Design review of a minibinder against a Pseudomonas LprI-like protein

The starting design was a 93-residue helical minibinder, modelled against a patch of helices and loops on the lysozyme inhibitor LprI-like N-terminal domain-containing protein from Pseudomonas. Nothing here was measured: every structure and every outcome is a prediction.

Target sequence: MQTIKPFLLATALCSLSLGANAADEAYSATYGSCMDASQGVTAKMLDCIAAETKLQDARLNREYQAAMQAQKAWQPQLRAVQRHWIKYRDADCAFVGSLTGGSIDSLNRASCYLEKTAQRADELARLGPQDR

Starting binder sequence: SKIVKIVKKIVKVLRKAAKKPLTKKTEKKTAKKLRKLGKKLKKVNPKAGKRFLEAVDDLVKIPRALSKRLLRMLFRYFFGVPKEVVDAVFAGE

Predicted starting complex, target first:
């Protein structure tokens, strides 16, 4: 005779109560603590952004593959769109990161890349399986 | 709070500058306004005010490239303004 765990349903409902409108909650908890520890030192801030970018690049790749499997009839078109999007991200972030000649340029370039990568992963997730 | 009001004014000055042609005259006027506000910021938060004042000359070159997300990141982490202040400043954006 096995005990059924009805309280697991209540736990799932609690996870739906997290309404956050802070930008830092879109990234890992490690990003925020890393950036706080940087004390505004550009090189340390760039290390934090690079670490989060690795996570978001990995997520982007997973969401792309899931979207490709969910959209089998549209794989050539999705592949072409993704290739154009990669070129757009790289060009736009290089441009935005070239405008002052100072250290703010490197922060802007890195933040642009991270931001666009995370946003694209979200967009691709909406094309993936609906049961997640 | 006083720091929230100062940072809101800084953001407003930058947004107004983004709507004007970027000329030497506009840059000088914007930089003068930002330095006055930066001195006020330094009185209430010495670290953030000093860091902001050091950045004024770069900020006035790129007012149209200063997105909401970049400004939040700069104030929160580069200038070192407390999270709750940054959240209050950008909640009405």
């Amino acid at each position: 005779m096995q005990t059924i765990k009805p309280f697991l349903l209540a736990t799932a409902l609690c996870s739906l109560s997290l309404g956050a409108n802070a930008a830092d909650e879109a990234y890992s908890a490690t990003y925020g603590s890393c950036m706080d520890a940087s004390q505004g030192v550009t090189a340390k801030m760039l290390d934090c952004i690079a670490a989060e970018t690795k996570l978001q690049d990995a997520r982007l790749n997973r969401e792309y593959q899931a979207a490709m499997q969910a959209q089998k009839a549209w794989q050539p078109q999705l592949r072409a769109v993704q290739r154009h999007w990669i070129k757009y991200r790289d060009a736009d972030c290089a441009f935005v990161g070239s405008l002052t000649g100072g250290s703010i340029d490197s922060l802007n370039r890195a933040s642009c890349y991270l931001e666009k990568t995370a946003q694209r992963a979200d967009e691709l997730a909406r094309l993936g399986p609906q049961d997640r | 709070s006083k720091i929230v009001k100062i940072v809101k004014k800084i953001v407003k000055v930058l947004r107004k500058a983004a709507k004007k042609p970027l000329t030497k005259k506009t840059e000088k006027k914007t930089a003068k306004k930002l330095r006055k506000l930066g001195k006020k910021l330094k009185k209430v938060n010495p670290k953030a005010g000093k860091r902001f004042l050091e950045a004024v000359d770069d900020l006035v070159k790129i007012p149209r490239a200063l997105s909401k997300r970049l400004l939040r990141m700069l104030f929160r982490y580069f200038f070192g303004v407390p999270k709750e202040v940054v959240d209050a400043v950008f909640a009405g954006e």

The binder's fourth helix supplied most of the interface. Its Met73 lay against target Met35 and Leu107, its Phe78 against Met45 and Leu107, and its Leu70 against Asn108. Binder Tyr77 rested on target Asp24, Met35 and Asp36 and hydrogen-bonded to Asp24, while binder Arg69 and Arg76 formed salt bridges with target Glu115 and Asp36, respectively. In the preceding loop, binder Ile62 covered target Leu99 and Thr100. From the third helix, binder Asp58 touched target Thr100, and binder Arg51 hydrogen-bonded to the backbone of target Gly40. Each candidate was made from the best design so far, the incumbent, and judged against it.

With M73S present, the binder's predicted hold on the target loosened sharply. The methionine had reached from the fourth helix to target Met35 and Leu107, whereas serine only grazed Tyr31 and Met35. Binder Leu70 also lost its contact with target Asn108. A short polar side chain probably left this hydrophobic surface poorly covered, and the swap was dropped.

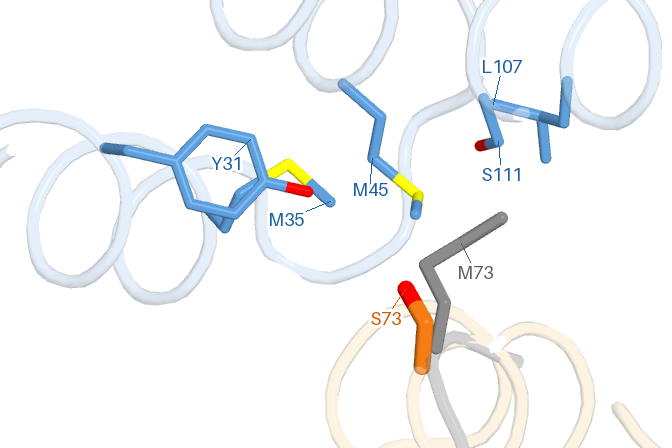
M73S, with the old side chain in gray, the new one in orange and target residues, including Tyr31, Met35 and Leu107, in blue. Here and below, any dashes link polar atoms that lie close in one sampled model; some don't hold up in repeat predictions, and the text doesn't count them.

For Y77Q, computed affinity showed a large decline from the incumbent. Glutamine at this fourth-helix position still touched target Met35, but gave up the tyrosine's hydrogen bond to Asp24 and its packing against Asp24 and Asp36. A flexible amide was apparently no substitute for a broad ring tipped with a hydroxyl. Tyrosine stayed.

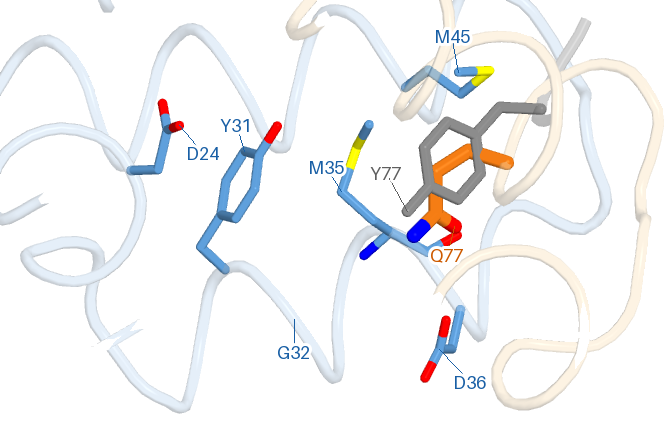
Y77Q beside target Asp24, Met35 and Asp36.

The K61D swap weakened predicted affinity and was set aside. Lysine and aspartate at this third-helix position both merely brushed target Thr100, so the contacts did not explain the result. Reversing a positive charge may have been unfavorable near a site with several acidic residues.

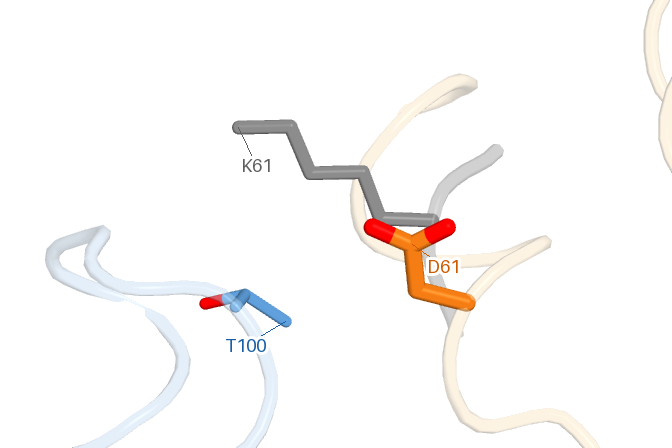
K61D near target Thr100.

When Y77H+K83F was introduced, the modelled grip became far weaker. Binder Tyr77 had engaged target Asp24, Met35 and Asp36, while binder Lys83, in the fifth helix, had no lasting target contact. The candidate could not be placed reliably on the target, so its new contacts could not be read and the loss could not be assigned to either swap. Neither was kept.

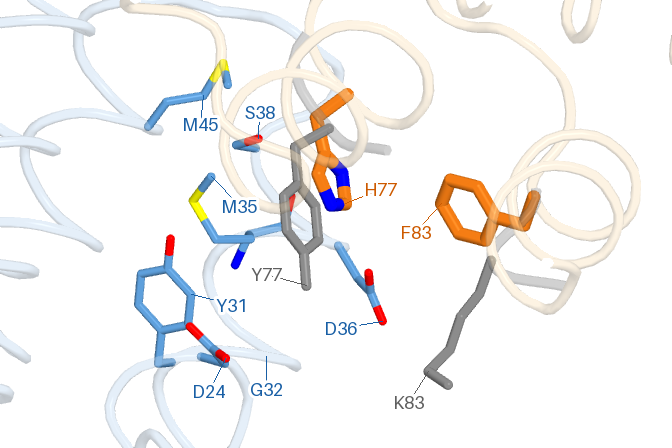
Y77H+K83F, with target residues including Asp24, Met35 and Asp36.

F75L brought an improvement in predicted affinity over the incumbent and was carried forward. Although this position lay in the fourth helix, neither phenylalanine nor leucine touched the target consistently, leaving the gain unexplained by direct contacts. The smaller side chain might have changed how the helix settled against the rest of the binder.

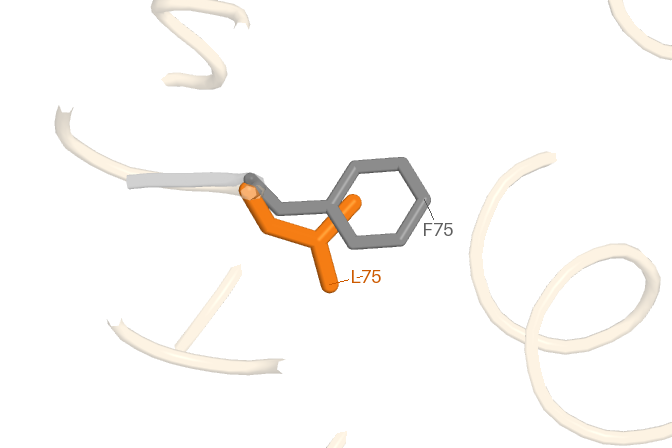
F75L, with no target residue close enough to be drawn.

The pair S67G+Y77R greatly weakened computed affinity. In the binder's loop, glycine lost the serine's faint contact with target Glu115. Binder Tyr77, which in this incumbent lay against target Met35 and Asp36, became an arginine that still touched Met35 and formed salt bridges with Asp24 and Asp36. Binder Arg76 meanwhile switched from target Asp36 to Asp24. Exposed salt bridges often yield little because charged groups must shed water to form them, and these may not have repaid the loss of the ring. Glycine could also have loosened the loop. The pair was discarded.

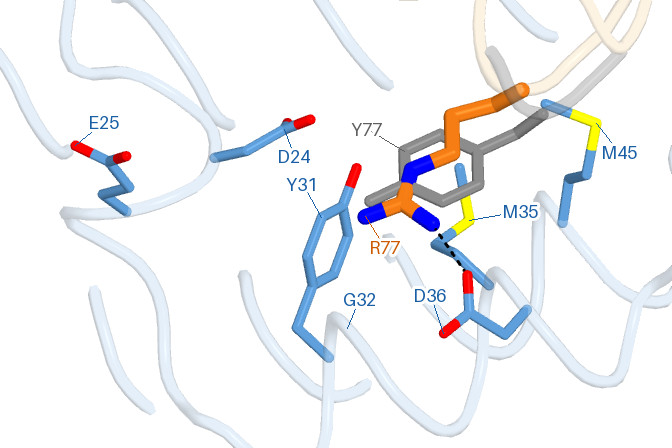
Y77R among target Asp24, Met35 and Asp36.

With K68R in place, the predicted hold stayed about the same. The lysine, early in the fourth helix, had no persistent partner, and arginine only skimmed target Asn21. Keeping the charge at a peripheral position seemed to matter little, and the incumbent stood.

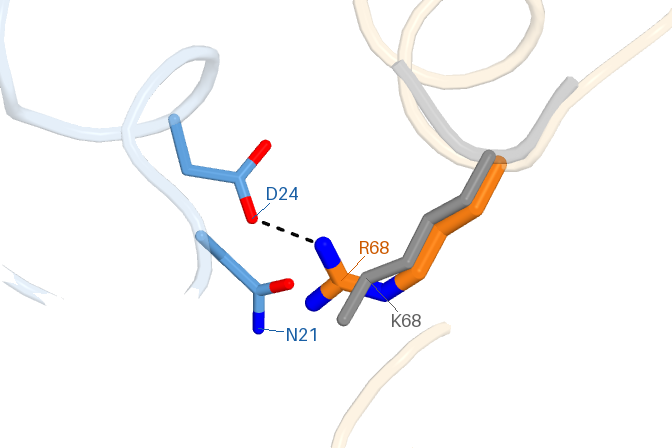
K68R near target Asn21 and Asp24.

For F78E, modelled affinity fell far below the incumbent's. The phenylalanine had covered target Met45 and Leu107; glutamate lay against Gly40 instead, and the whole binder shifted. Binder Arg51 moved from target Gly40 to Gln39, binder Ile62 traded target Leu99 for Ile104, and binder Asp58 left target Thr100. The likely cause was the cost of putting a carboxylate on a hydrophobic patch. The swap was rejected.

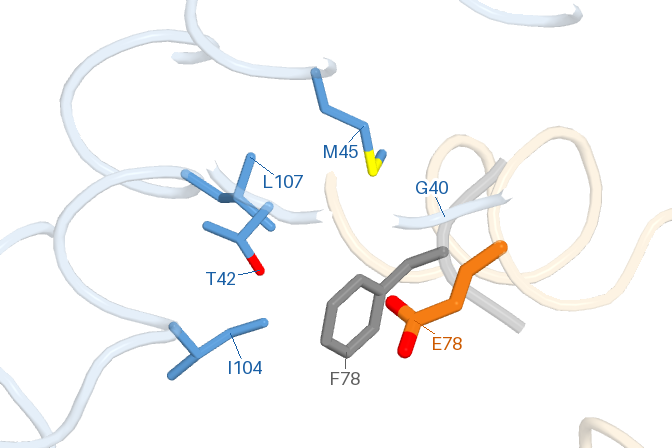
F78E with target Gly40, Met45 and Leu107.

I62M+F78L improved predicted affinity, and both swaps joined F75L in the incumbent. In the binder's loop, methionine kept the isoleucine's contacts with target Leu99 and Thr100 and extended to Ile104 and Asn108. Binder Leu78 kept the phenylalanine's contacts with target Met45 and Leu107 and also reached Ile104. Fuller nonpolar coverage around target Ile104 was a plausible reason, though neither swap was tested alone.

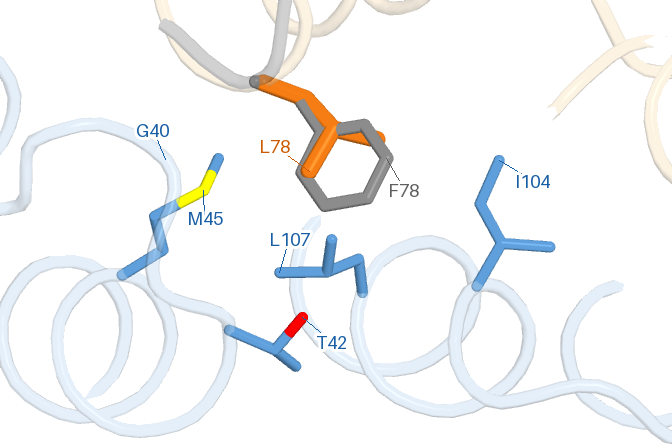
F78L against target Met45, Ile104 and Leu107.

Once D58S+M73L was added, the computed hold loosened. Binder Asp58 had been touching target Thr100 and Ile104, and serine retained only Ile104. Binder Met73 had been resting on target Met35, and leucine added Met45 and Leu107. Among other rearrangements, binder Arg69 gained a hydrogen bond to target Asn108, while binder Met62 left that residue and binder Tyr77 left target Asp36. The leucine's wider contacts thus came with losses elsewhere, and the effects of the two swaps could not be separated. Both were dropped.

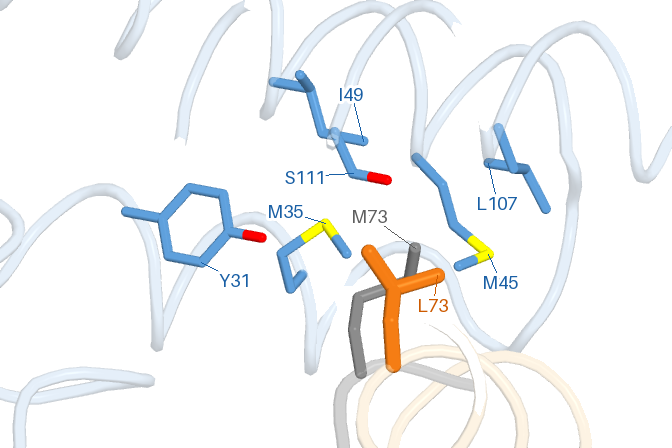
M73L facing target Met35, Met45 and Leu107.

M62K produced a steep decline in predicted affinity. Lysine still lay on target Leu99 and Thr100 and hydrogen-bonded to the Leu99 backbone, but it lacked the methionine's contacts with Ile104 and Asn108. Binder Asp58 also came away from target Thr100 and Ile104. A charged tip probably could not settle where methionine's nonpolar end had, so the incumbent kept methionine.

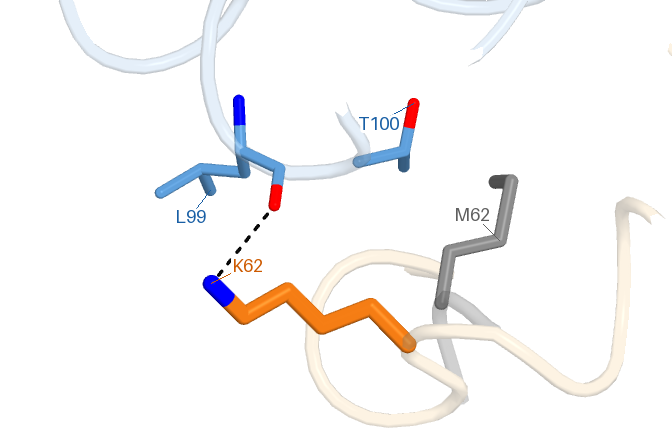
M62K beside target Leu99 and Thr100, with the old binder laid onto the new pose.

The M62H swap greatly weakened modelled affinity and was not retained. Histidine touched target Leu99 and Thr100 and hydrogen-bonded to the Thr100 backbone, but did not reach Ile104 or Asn108. Binder Leu74 lost target Ile104 as well. As with lysine, a new backbone hydrogen bond appeared to be worth less than the packing it replaced.

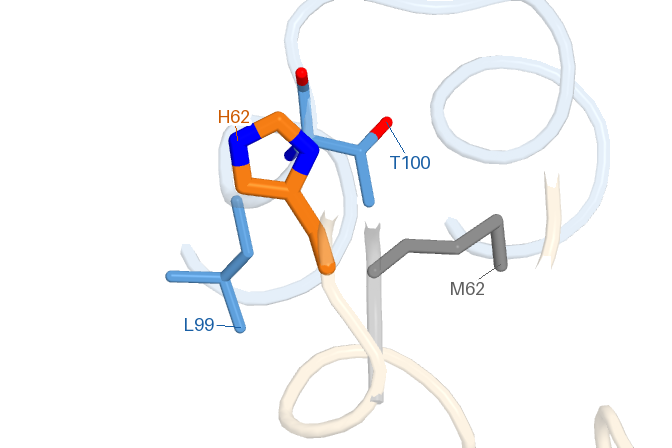
M62H beside target Leu99 and Thr100, with the old binder laid onto the new pose.

With L70N present, the predicted hold tightened, and this candidate became the incumbent. The leucine, in the fourth helix, had by now been making only glancing contact with target Asn108 and Ser111; asparagine hydrogen-bonded to both. Elsewhere, binder Arg64 gained a salt bridge with target Asp92 and contact with Phe95, binder Arg51 moved from the backbone of target Gly40 to that of Gln39, and binder Arg69 lost its salt bridge with target Glu115. A short amide seemed to match this polar spot better than a hydrocarbon, although the other changes may have contributed.

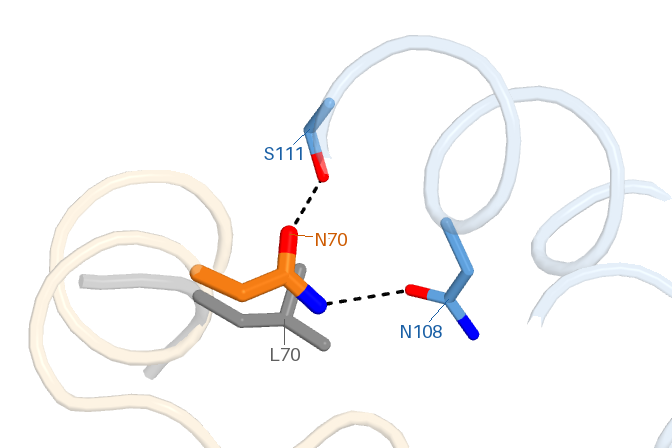
L70N with target Asn108 and Ser111.

For R76I, computed affinity showed no real departure from the incumbent. Isoleucine at this fourth-helix position gave up the salt bridge with target Asp36 and found no stable partner, and binder Arg64 lost target Asp92 and Phe95. These interactions apparently added little net strength. Arginine was retained.

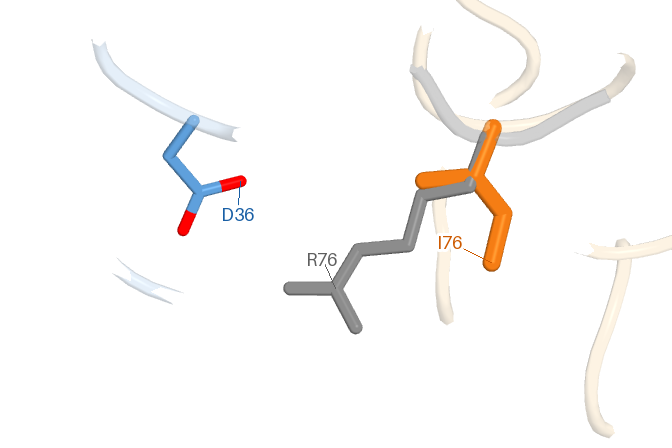
R76I near target Asp36.

S67Y weakened predicted affinity and was left out. The binder's loop serine had been hydrogen-bonding to target Glu115, and tyrosine leaned against that residue instead. Binder Arg69 regained its salt bridge with target Glu115, while binder Arg64 lost its own with target Asp92. A small hydrogen-bonding side chain may have suited this spot better than a bulky ring.

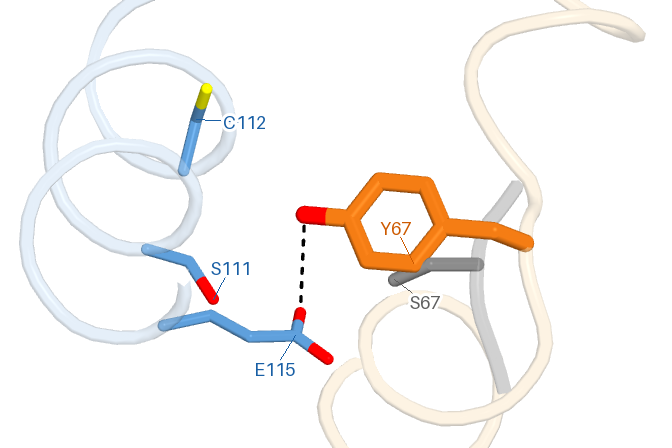
S67Y beside target Ser111, Cys112 and Glu115.

Given N70Q, the modelled hold loosened greatly. Glutamine kept the hydrogen bond to target Ser111 but lost the one to Asn108. Contacts along the binder's loop changed too: its Met62 left target Leu99 and Ile104, and its Arg64 moved from target Phe95 to Val96, close to the like charge of target Lys116. The extra methylene probably misplaced the amide and disturbed neighboring packing. Asparagine stayed.

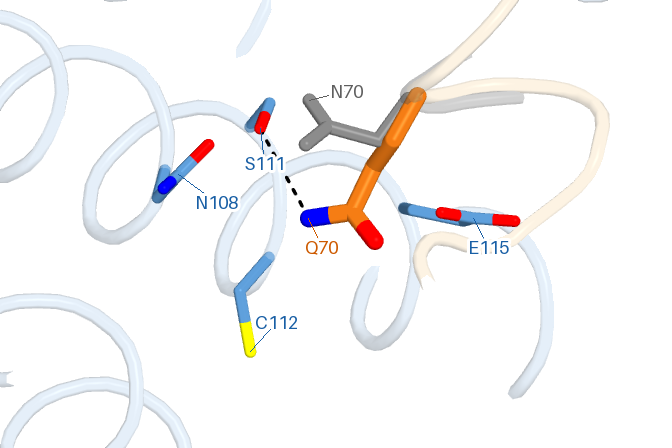
N70Q with target Asn108, Ser111 and Glu115.

Predicted affinity for L78Y was roughly level with the incumbent's, so leucine remained. Tyrosine covered the same target residues, Met45, Ile104 and Leu107, while binder Arg51 returned to the backbone of target Gly40 and binder Arg64 lost target Phe95. The patch seemed to accept either an aliphatic or an aromatic side chain with enough nonpolar surface.

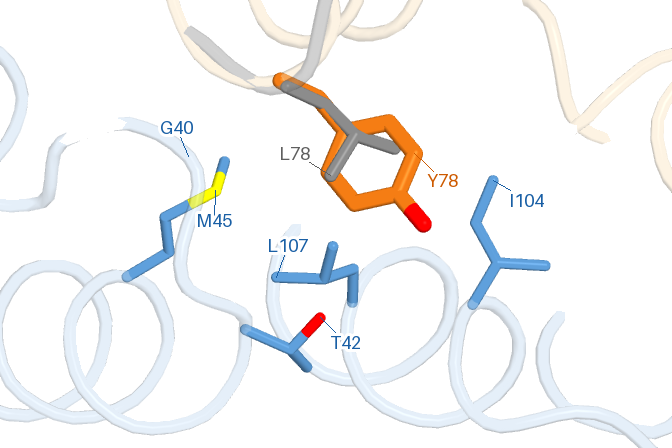
L78Y against target Met45, Ile104 and Leu107.

D58E left computed affinity about as it was and was not adopted. Glutamate kept the aspartate's contacts with target Thr100 and Ile104, touched Gly102, and hydrogen-bonded to Thr100 and the backbone of Gly102, Ser103 and Ile104. It also approached the negative charge of target Asp105, while binder Arg64 lost target Asp92 and Phe95 and binder Ala65 lost target Asn108. Repulsion, the cost of shedding water and those losses may have cancelled the new bonds.

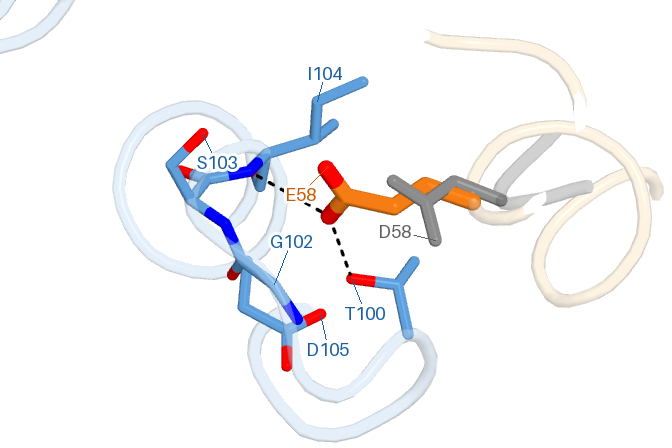
D58E along target Thr100, Gly102, Ser103, Ile104 and Asp105.

The best design overall carried I62M+L70N+F75L+F78L. It was predicted to bind far better than the starting design, and its interface was modelled with confidence.

Final binder sequence: SKIVKIVKKIVKVLRKAAKKPLTKKTEKKTAKKLRKLGKKLKKVNPKAGKRFLEAVDDLVKMPRALSKRNLRMLLRYLFGVPKEVVDAVFAGE

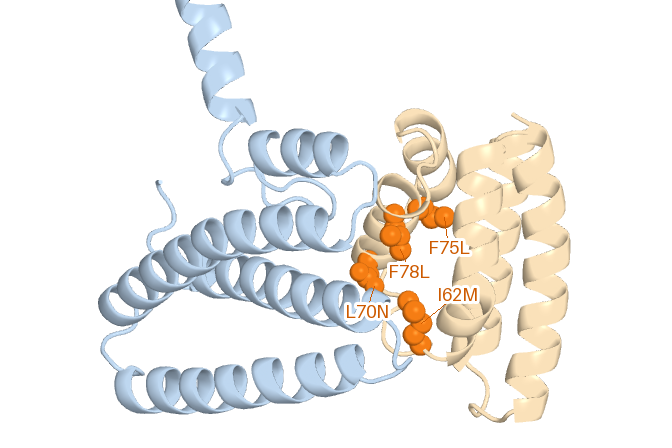
The whole final complex, with the target in pale blue, the binder in pale orange and the side chains that differ from the start as orange spheres.

Taken together, the predictions favored nonpolar coverage of target Met35, Met45, Leu99, Ile104 and Leu107. On the binder, that meant methionine at position 62, leucine or an aromatic ring at 78, methionine at 73 and tyrosine at 77, where every candidate carrying a replacement fared far worse. Beside this core they favored small, well-placed polar groups on the binder: Asn70 for target Asn108 and Ser111, and Ser67 for target Glu115. They also preferred leucine to phenylalanine at binder position 75 and lysine to aspartate at 61, for reasons the contacts did not reveal, while positions 58, 68 and 76 tolerated glutamate, arginine and isoleucine, respectively. The choices they disfavored were lysine or histidine at 62, a bulky ring at 67, a longer amide at 70, a small polar residue at 73 and an acid at 78. Added hydrogen bonds or salt bridges did not rescue predicted binding in candidates that gave up core packing.